# Side-chain swaps in a nanobody against an archaeal HEPN domain protein

The starting design was a 113-residue nanobody (VHH), modelled against a largely helical site on an archaeal HEPN domain-containing protein. All structures and binding outcomes here were computed, and none was measured. Residues are numbered sequentially along each chain, without an antibody numbering scheme.

Target sequence: MAEIMDFEKCKREHFKKVEPDFDKIKSIIKVAEIRLKAIMQIQKDDETTSIIVEGYYEIIKELLVALLLKNSLKSDNHECLISYFKHNHKNYEYECMIIHQLKNIRNRINYEGILVKMPYLTANEPEFNHIINVLKDLIKVY

Starting nanobody: DVQLQASGGGSVQAGGSLRLSCVASQNLSDDFIVGWYRQVPGSQRERVALIQDTETSYAGSVEGRFTISRDNAKNSIYLQMNNLKPEDSAVYYCRALFLGVYWGQGTQVTVSS

The predicted pose of the binder on its target:
Amino acid sequence: MAEIMDFEKCKREHFKKVEPDFDKIKSIIKVAEIRLKAIMQIQKDDETTSIIVEGYYEIIKELLVALLLKNSLKSDNHECLISYFKHNHKNYEYECMIIHQLKNIRNRINYEGILVKMPYLTANEPEFNHIINVLKDLIKVY
Amino acid sequence: DVQLQASGGGSVQAGGSLRLSCVASQNLSDDFIVGWYRQVPGSQRERVALIQDTETSYAGSVEGRFTISRDNAKNSIYLQMNNLKPEDSAVYYCRALFLGVYWGQGTQVTVSS
């Protein structure tokens, strides 16, 4: 089973054309910043790590939604959000690899009740913040 | 708990090749991001090459010269390093990342002019 869906399949089956909405994009970014502030206040330990990791995924996912919306697209398929970013921004292969793993980990937390170890969060939190900044820059309109 | 053992380092003239190997103590699923980092004394470890399932990522300084691969039957990750340059000299570490972070011991690569 492919975990990152082929871009051409996403284009045929999972993208919808929509009109860009600056106010909606700006609101998505603002909510993402509020979520980031909230998860930064959570004490980091082995019990809270999964909540923080889920929070990072939600932030990154919503910024991917905003990136598609800036480009007149919408998708409810999380794999197609990542596939869009990978296809249209090829110099971010490392970032897409991190996002893809984060999506899979979040799914396993939700469906399997796994616990994420604190070293995962410690190793990746700088990368998650880097990705958030990259996405915000790509979404930015003057 | 995953244990990683790196090998294949050594000394080589510029333009030469080396192949690094990293053996894991257990089978690593396709969910793992596995690969290689390197460090010169006094610097932070830097990413060299990563693989997850069939997807790869390379640092710009090694792209086109280095190739990462994995052999799941042997629980092994390989780094083929071609057209080596003196600036590639470093201690190379393998790493596996999924729900935790696991590092191998370093293997020294020395490239002389």

The binder's CDR1 placed Ile33 against target Met97 and Gln101, while Asp31 formed a salt bridge with target Arg108 and a backbone hydrogen bond to Gln101. Framework Arg47 and CDR2 residues Leu50, Gln52 and Ser57 covered the target's Tyr94 and Met97, and binder Glu55 paired with target Lys86. CDR3, from Leu97 to Tyr102, lay across the target's Gln101, Ile105 and Arg108 and the stretch from Ile114 to Tyr120.

## Step 1: E55M

Predicted engagement of the target by the E55M variant intensified relative to the starting design. In CDR2, Glu55 had formed a salt bridge with target Lys86. Met55 gave up the charge pairing but still lay against that lysine, and also reached the target's Ile4 and Met97. A flexible, nonpolar side chain probably suited this partly greasy patch better than a carboxylate, which is costly to strip of water. The variant became the running best.

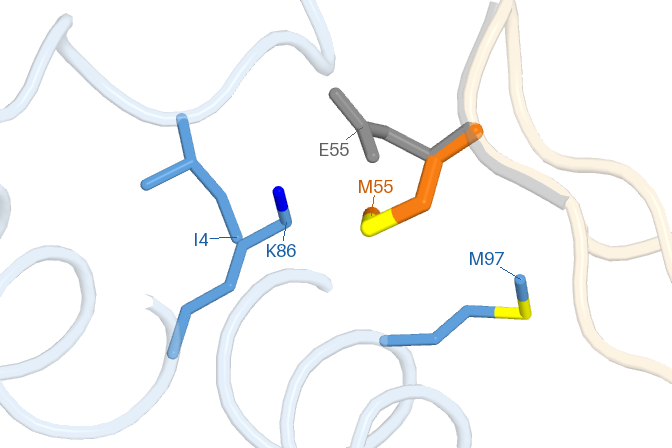
E55M beside target Ile4, Lys86 and Met97, with the old side chain in gray, the new one in orange and target residues in blue. Dashes in these pictures mark polar contacts in a single prediction; the text follows the consensus of the predictions, so the two can differ.

## Step 2: F98V+Y102L

As a result of F98V+Y102L, a large amount of predicted affinity was lost. In CDR3, Phe98 had rested on the target's Gln101, Ile105 and Arg108, whereas Val98 only grazed Gln101, Ile105 and Tyr120. Tyr102 had hydrogen-bonded to target Lys117, but Leu102 held no lasting contact.

The binder also lost the Asp31 salt bridge, the backbone bond from Leu99 to target Lys117, and the Val101 contact with target Pro119. Some added CDR2 contacts did not compensate. Removing both rings may have unseated CDR3, and neither swap was kept.

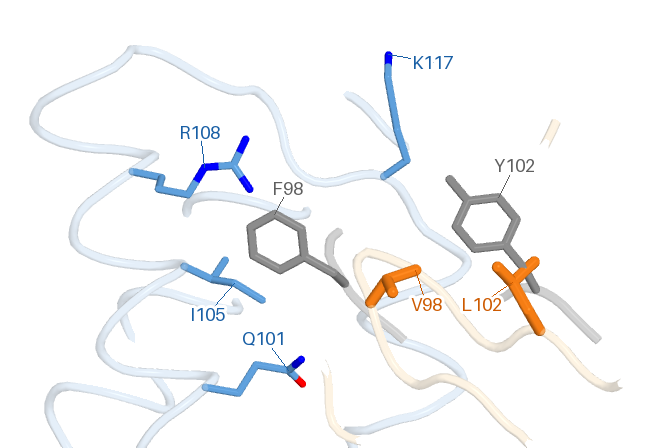
F98V+Y102L with target Gln101, Ile105, Arg108 and Lys117.

## Step 3: D30E+L99D

D30E+L99D likely made the design a looser binder than the running best. In CDR1, Asp30 had only brushed target Ala2, and Glu30 found no stable partner. In CDR3, Leu99 had nestled against target Ile105 and Ile114 while pairing backbone to backbone with Lys117. Asp99 kept only faint contact with target Lys117 and Tyr120. A charge facing these isoleucines seemed the likelier problem, although it was not tested alone. The pair was dropped.

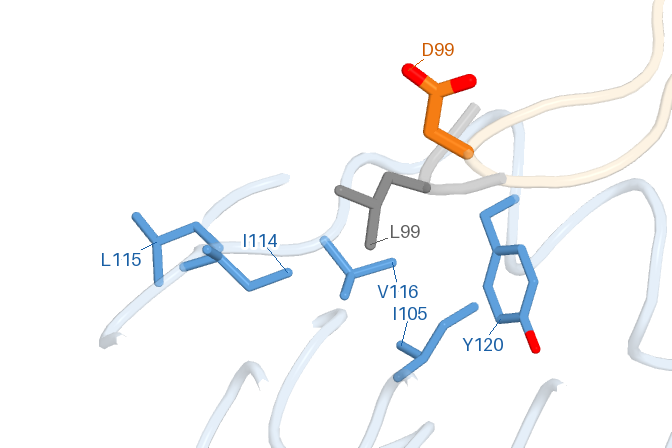
L99D among target Ile105, Ile114, Leu115, Val116 and Tyr120.

## Step 4: S57Q+Y102L

In this binder, S57Q+Y102L sharply reduced predicted binding. Gln57 in CDR2 lay against target Tyr94, as Ser57 had, while Leu102 again forfeited the hydrogen bond to target Lys117. Y102L had now appeared in two large declines, which cast suspicion on removing the tyrosine without separating it from the accompanying swaps. The E55M design remained the running best.

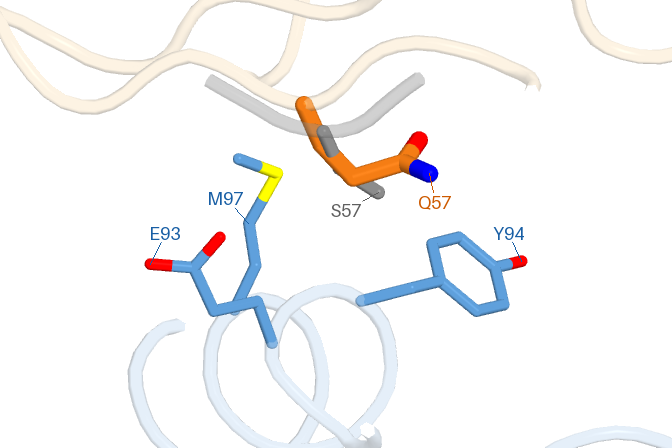
S57Q near target Glu93, Tyr94 and Met97.

## Step 5: D31N+I33P

The modelled interaction made by the D31N+I33P variant lost a great deal of strength against the running best. There, Asp31 bonded to target Gln101 and Arg108, and Ile33 touched target Met97, Ile98 and Gln101. The variant could not be placed reliably on the target, so its contacts were unknown. Asparagine removes the charge needed for a salt bridge, and proline restricts the backbone and removes its amide hydrogen. Either could have disturbed CDR1, and both were discarded.

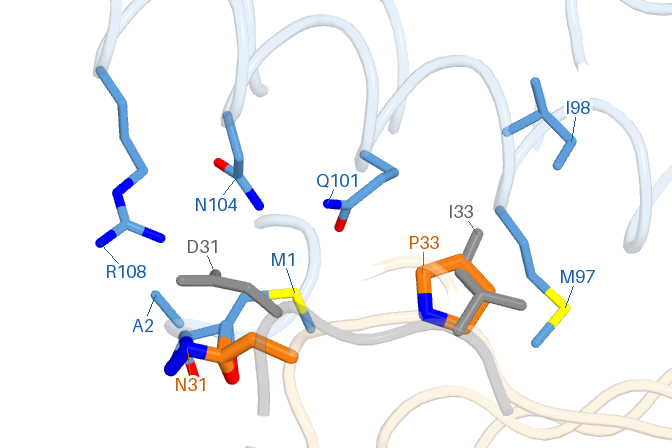
D31N+I33P with nearby target residues, including Met97, Ile98, Gln101 and Arg108.

## Step 6: D31Y+V101W

Computed engagement of the target by the D31Y+V101W variant waned steeply. Tyr31 retained the backbone hydrogen bond to target Gln101 and leaned on Ala2 and Asn104, but could not form the salt bridge with Arg108. In CDR3, Trp101 touched target Ala123 where Val101 had touched Pro119, and binder Leu99 lost its backbone bond to target Lys117. The new ring contacts, and an added one between binder Ser57 and target Met97, apparently did not repay the lost polar bonds. The pair was set aside.

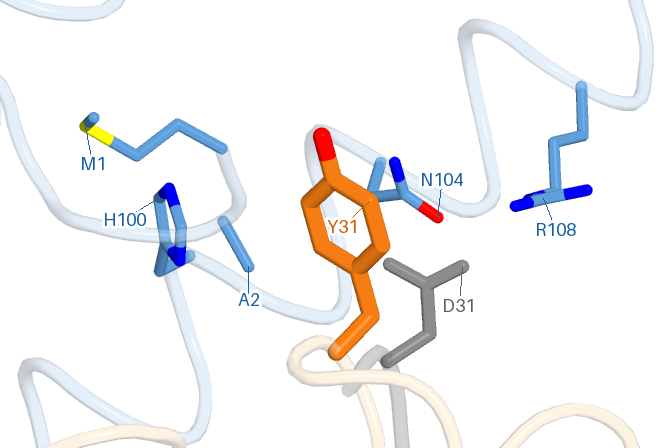
D31Y with target Met1, Ala2, His100, Asn104 and Arg108.

## Step 7: L50P+L97R

As a result of L50P+L97R, predicted affinity was neither appreciably gained nor lost. Pro50 in CDR2 covered target Tyr94 and Met97, as Leu50 had. In CDR3, Arg97 kept the backbone bond to target Gln101 and traded the leucine's packing on Tyr120 for hydrogen bonds to Tyr94 and Asn124. Binder Gln52 gained a bond to the backbone of target Met97, while binder Val101 left target Pro119. Gains and losses may have cancelled, and the running best stood.

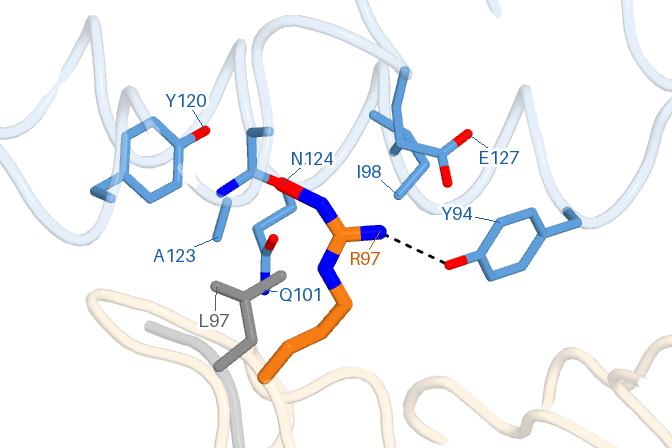
L97R among target residues including Tyr94, Gln101, Tyr120 and Asn124.

## Step 8: F32Y+I33L

F32Y+I33L likely loosened binding relative to the running best. The binder's position 32 only skimmed target Gln101 with either ring. Leu33, however, made just glancing contact with target Met97, Ile98 and Gln101, where Ile33 had sat snugly. Binder Gln52 also slipped off target Met97, though Met55 picked up target His100. Leucine branches farther from the backbone than isoleucine, so shape may have mattered even at equal size. Neither CDR1 swap was retained.

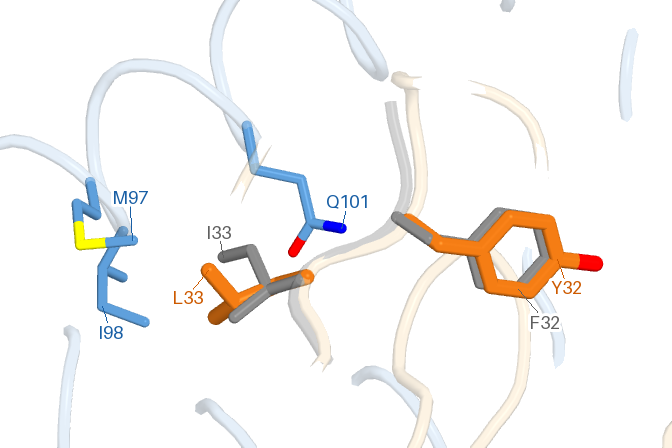
F32Y+I33L facing target Met97, Ile98 and Gln101.

## Step 9: L97I+F98V

In this binder, L97I+F98V reduced computed binding. Ile97 reproduced the leucine's backbone bond to target Gln101 and its packing on Tyr120. Val98 again fell short, brushing target Gln101, Ile105 and Tyr120 where the phenylalanine had covered Gln101, Ile105 and Arg108. Binder Gln52 and Ser57 gained contacts with target Met97, but the missing ring plausibly outweighed them. The pair was not carried forward.

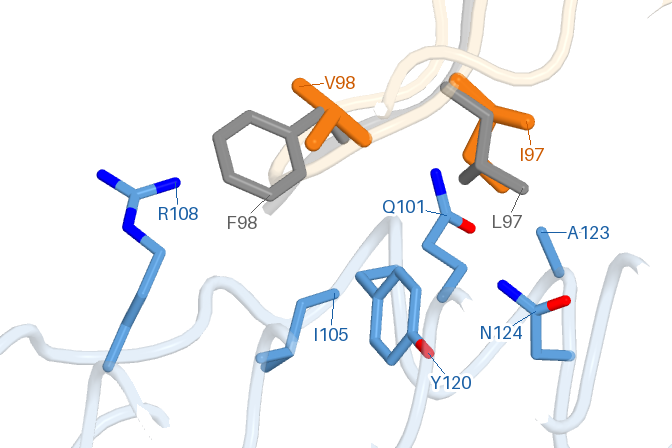
L97I+F98V with target residues including Gln101, Ile105, Arg108 and Tyr120.

## Step 10: S57N

The modelled interaction made by the S57N variant kept roughly the strength of the running best. Asn57 rested on target Tyr94 just as serine had. Elsewhere, binder Asp1 gained a salt bridge with target Lys117, binder Leu97 settled against target Gln101, and binder Ile33 left target Ile98. Exchanging one small polar side chain for another seemed to offer this surface little, and Ser57 stayed.

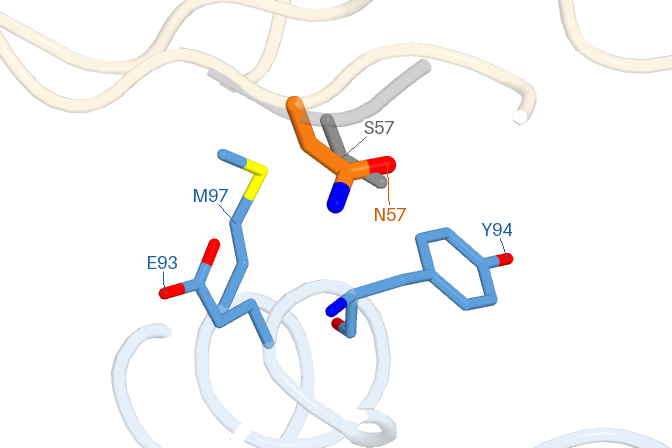
S57N near target Glu93, Tyr94 and Met97.

## Step 11: S57V+V101D

Predicted engagement of the target by the S57V+V101D variant intensified. Val57 extended the serine's contact with target Tyr94 to Glu93 and Met97, a spread that neither asparagine nor glutamine had shown. Asp101 stayed on target Pro119 and added Ala123, without forming a salt bridge. Binder Asp1 paired with target Lys117, and binder Ile33 left target Ile98, but both shifts had also accompanied the neutral S57N.

Broader nonpolar packing by valine was an attractive explanation, although the aspartate could have contributed. Both swaps joined E55M in the running best.

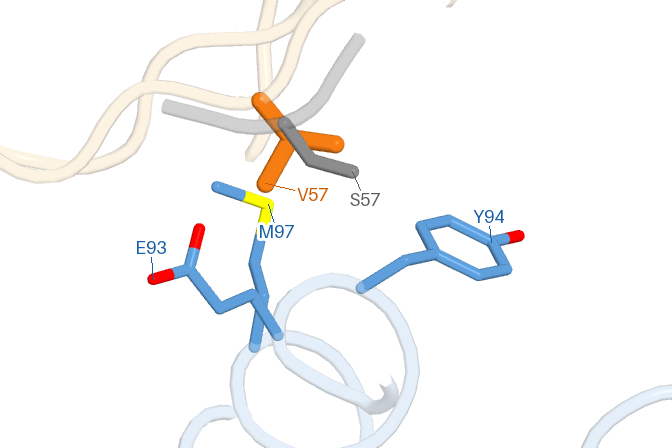
S57V against target Glu93, Tyr94 and Met97.

## Step 12: D31Y+I33V

As a result of D31Y+I33V, predicted affinity was lost against the new running best. Tyr31 kept the backbone bond to target Gln101 and touched Asn104, again at the expense of the Arg108 salt bridge. Val33 preserved the isoleucine's contacts with target Met97 and Gln101, while binder Asp53 lost a contact with target Ala2. Every replacement of Asp31 had accompanied a decline, suggesting that its charge mattered, though it was never changed alone. The pair was dropped.

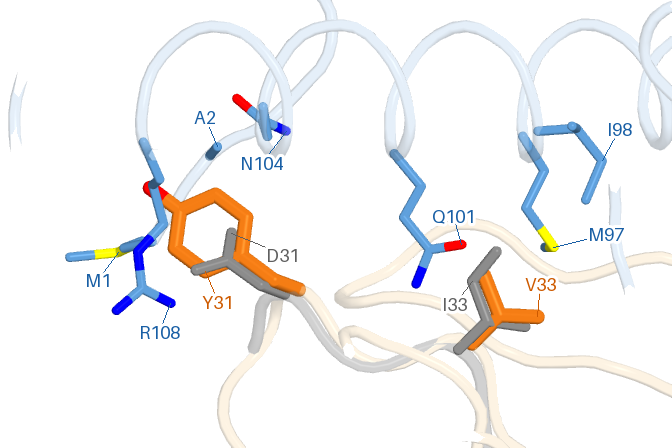
D31Y+I33V with target residues including Met97, Gln101, Asn104 and Arg108.

## Step 13: L50F+F98L

L50F+F98L likely made the design a much looser binder than the running best. Phe50 met the same target residues as Leu50, Tyr94 and Met97. Leu98 held target Gln101 but lost the ring's reach to Ile105 and Arg108. The salt bridges from binder Asp1 and Asp31 also disappeared, despite scattered gains that included a backbone bond between binder Leu99 and target Tyr120. Like valine, leucine appeared unable to replace the broad face of Phe98, though Phe50 may have shared the blame. Neither swap was kept.

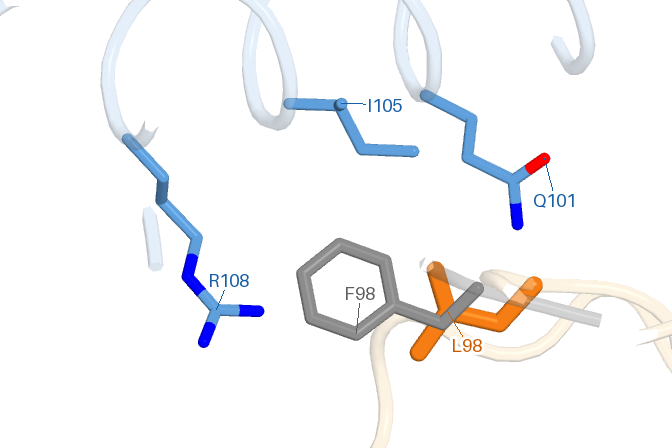
F98L beside target Gln101, Ile105 and Arg108.

## Step 14: Q52M+G100S

In this binder, Q52M+G100S boosted predicted binding. In CDR2, Gln52 had packed against target Met97, and Met52 extended that contact to His100 and Gln101. In CDR3, Gly100 had only grazed target Lys117 and Tyr120, whereas Ser100 settled against Lys117. Closer packing at either site could explain the gain.

Binder Tyr102 lost its hydrogen bond to target Lys117, so that bond was dispensable here and might not explain the earlier declines with Y102L. Both swaps entered the running best.

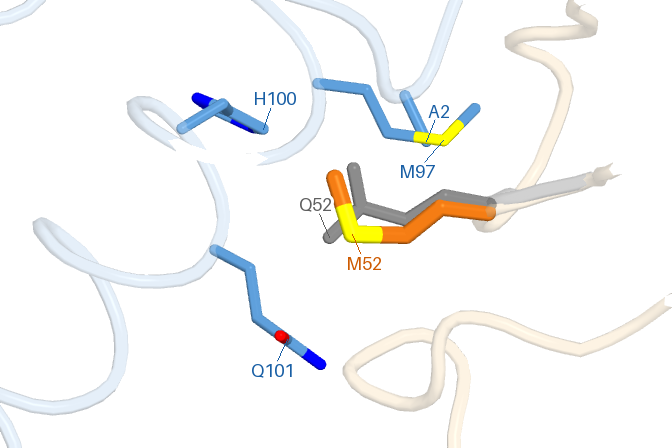
Q52M with target Ala2, Met97, His100 and Gln101.

## Step 15: L50F

The modelled interaction made by the L50F variant lost strength against the running best. Phe50 still lay on target Tyr94 and Met97. The binder even gained contacts, with Ile33 reaching target Ile98, Leu99 reaching target Val116, and Arg47 pairing with target Glu127. The contacts therefore did not explain the decline. The ring may have been too bulky for a place that had accommodated leucine and, alongside L97R, proline. Leu50 was retained.

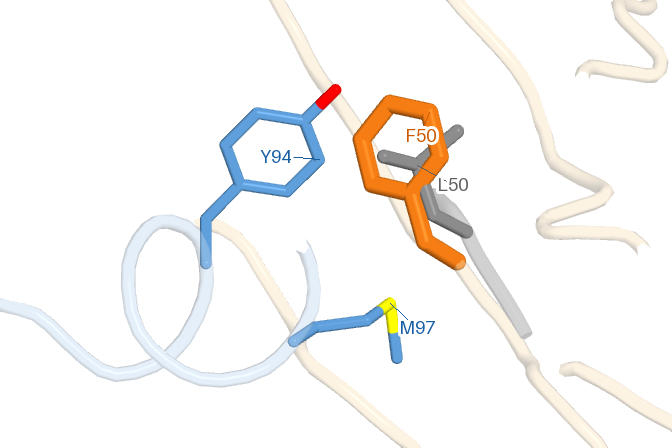
L50F against target Tyr94 and Met97.

## The final design

The best design overall carried Q52M+E55M+S57V+G100S+V101D. It was predicted to bind far better than the starting nanobody, with a confidently modelled interface.

Final nanobody: DVQLQASGGGSVQAGGSLRLSCVASQNLSDDFIVGWYRQVPGSQRERVALIMDTMTVYAGSVEGRFTISRDNAKNSIYLQMNNLKPEDSAVYYCRALFLSDYWGQGTQVTVSS

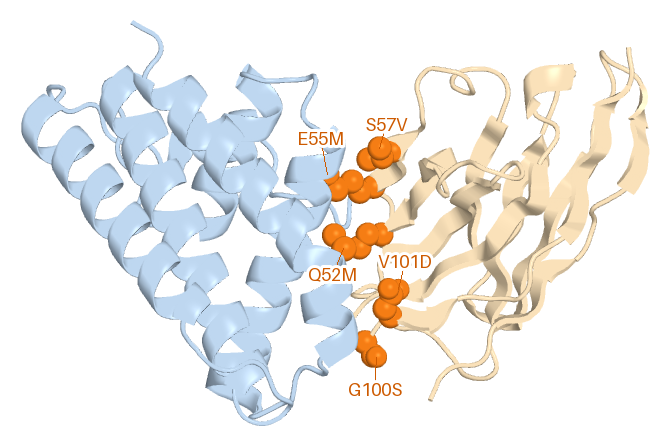
The whole final complex, with the target in pale blue, the binder in pale orange and side chains that differ from the start as orange spheres.

## What this target wants

The predictions favored nonpolar CDR2 side chains around the target's Tyr94 and Met97: leucine at binder position 50, methionine at 52 and 55, and valine at 57. Only Met55 was shown to help on its own. Val57 arrived with Asp101, which lay on target Pro119 and Ala123, and Met52 arrived with Ser100, which lay on target Lys117.

They also favored keeping the binder's original anchors, on evidence from paired swaps. These were an acidic Asp31 facing target Arg108, a beta-branched Ile33 over target Met97 and Gln101, an aromatic Phe98 across target Gln101, Ile105 and Arg108, and a hydrophobic Leu99 against target Ile105 and Ile114. Binder position 97 kept its backbone bond to target Gln101 with each side chain tried.

The computed outcomes argued directly against phenylalanine at binder position 50. Less directly, they argued against removing the charge at 31, proline or leucine at 33, smaller aliphatic residues at 98, aspartate at 99, tryptophan at 101 and leucine in place of Tyr102.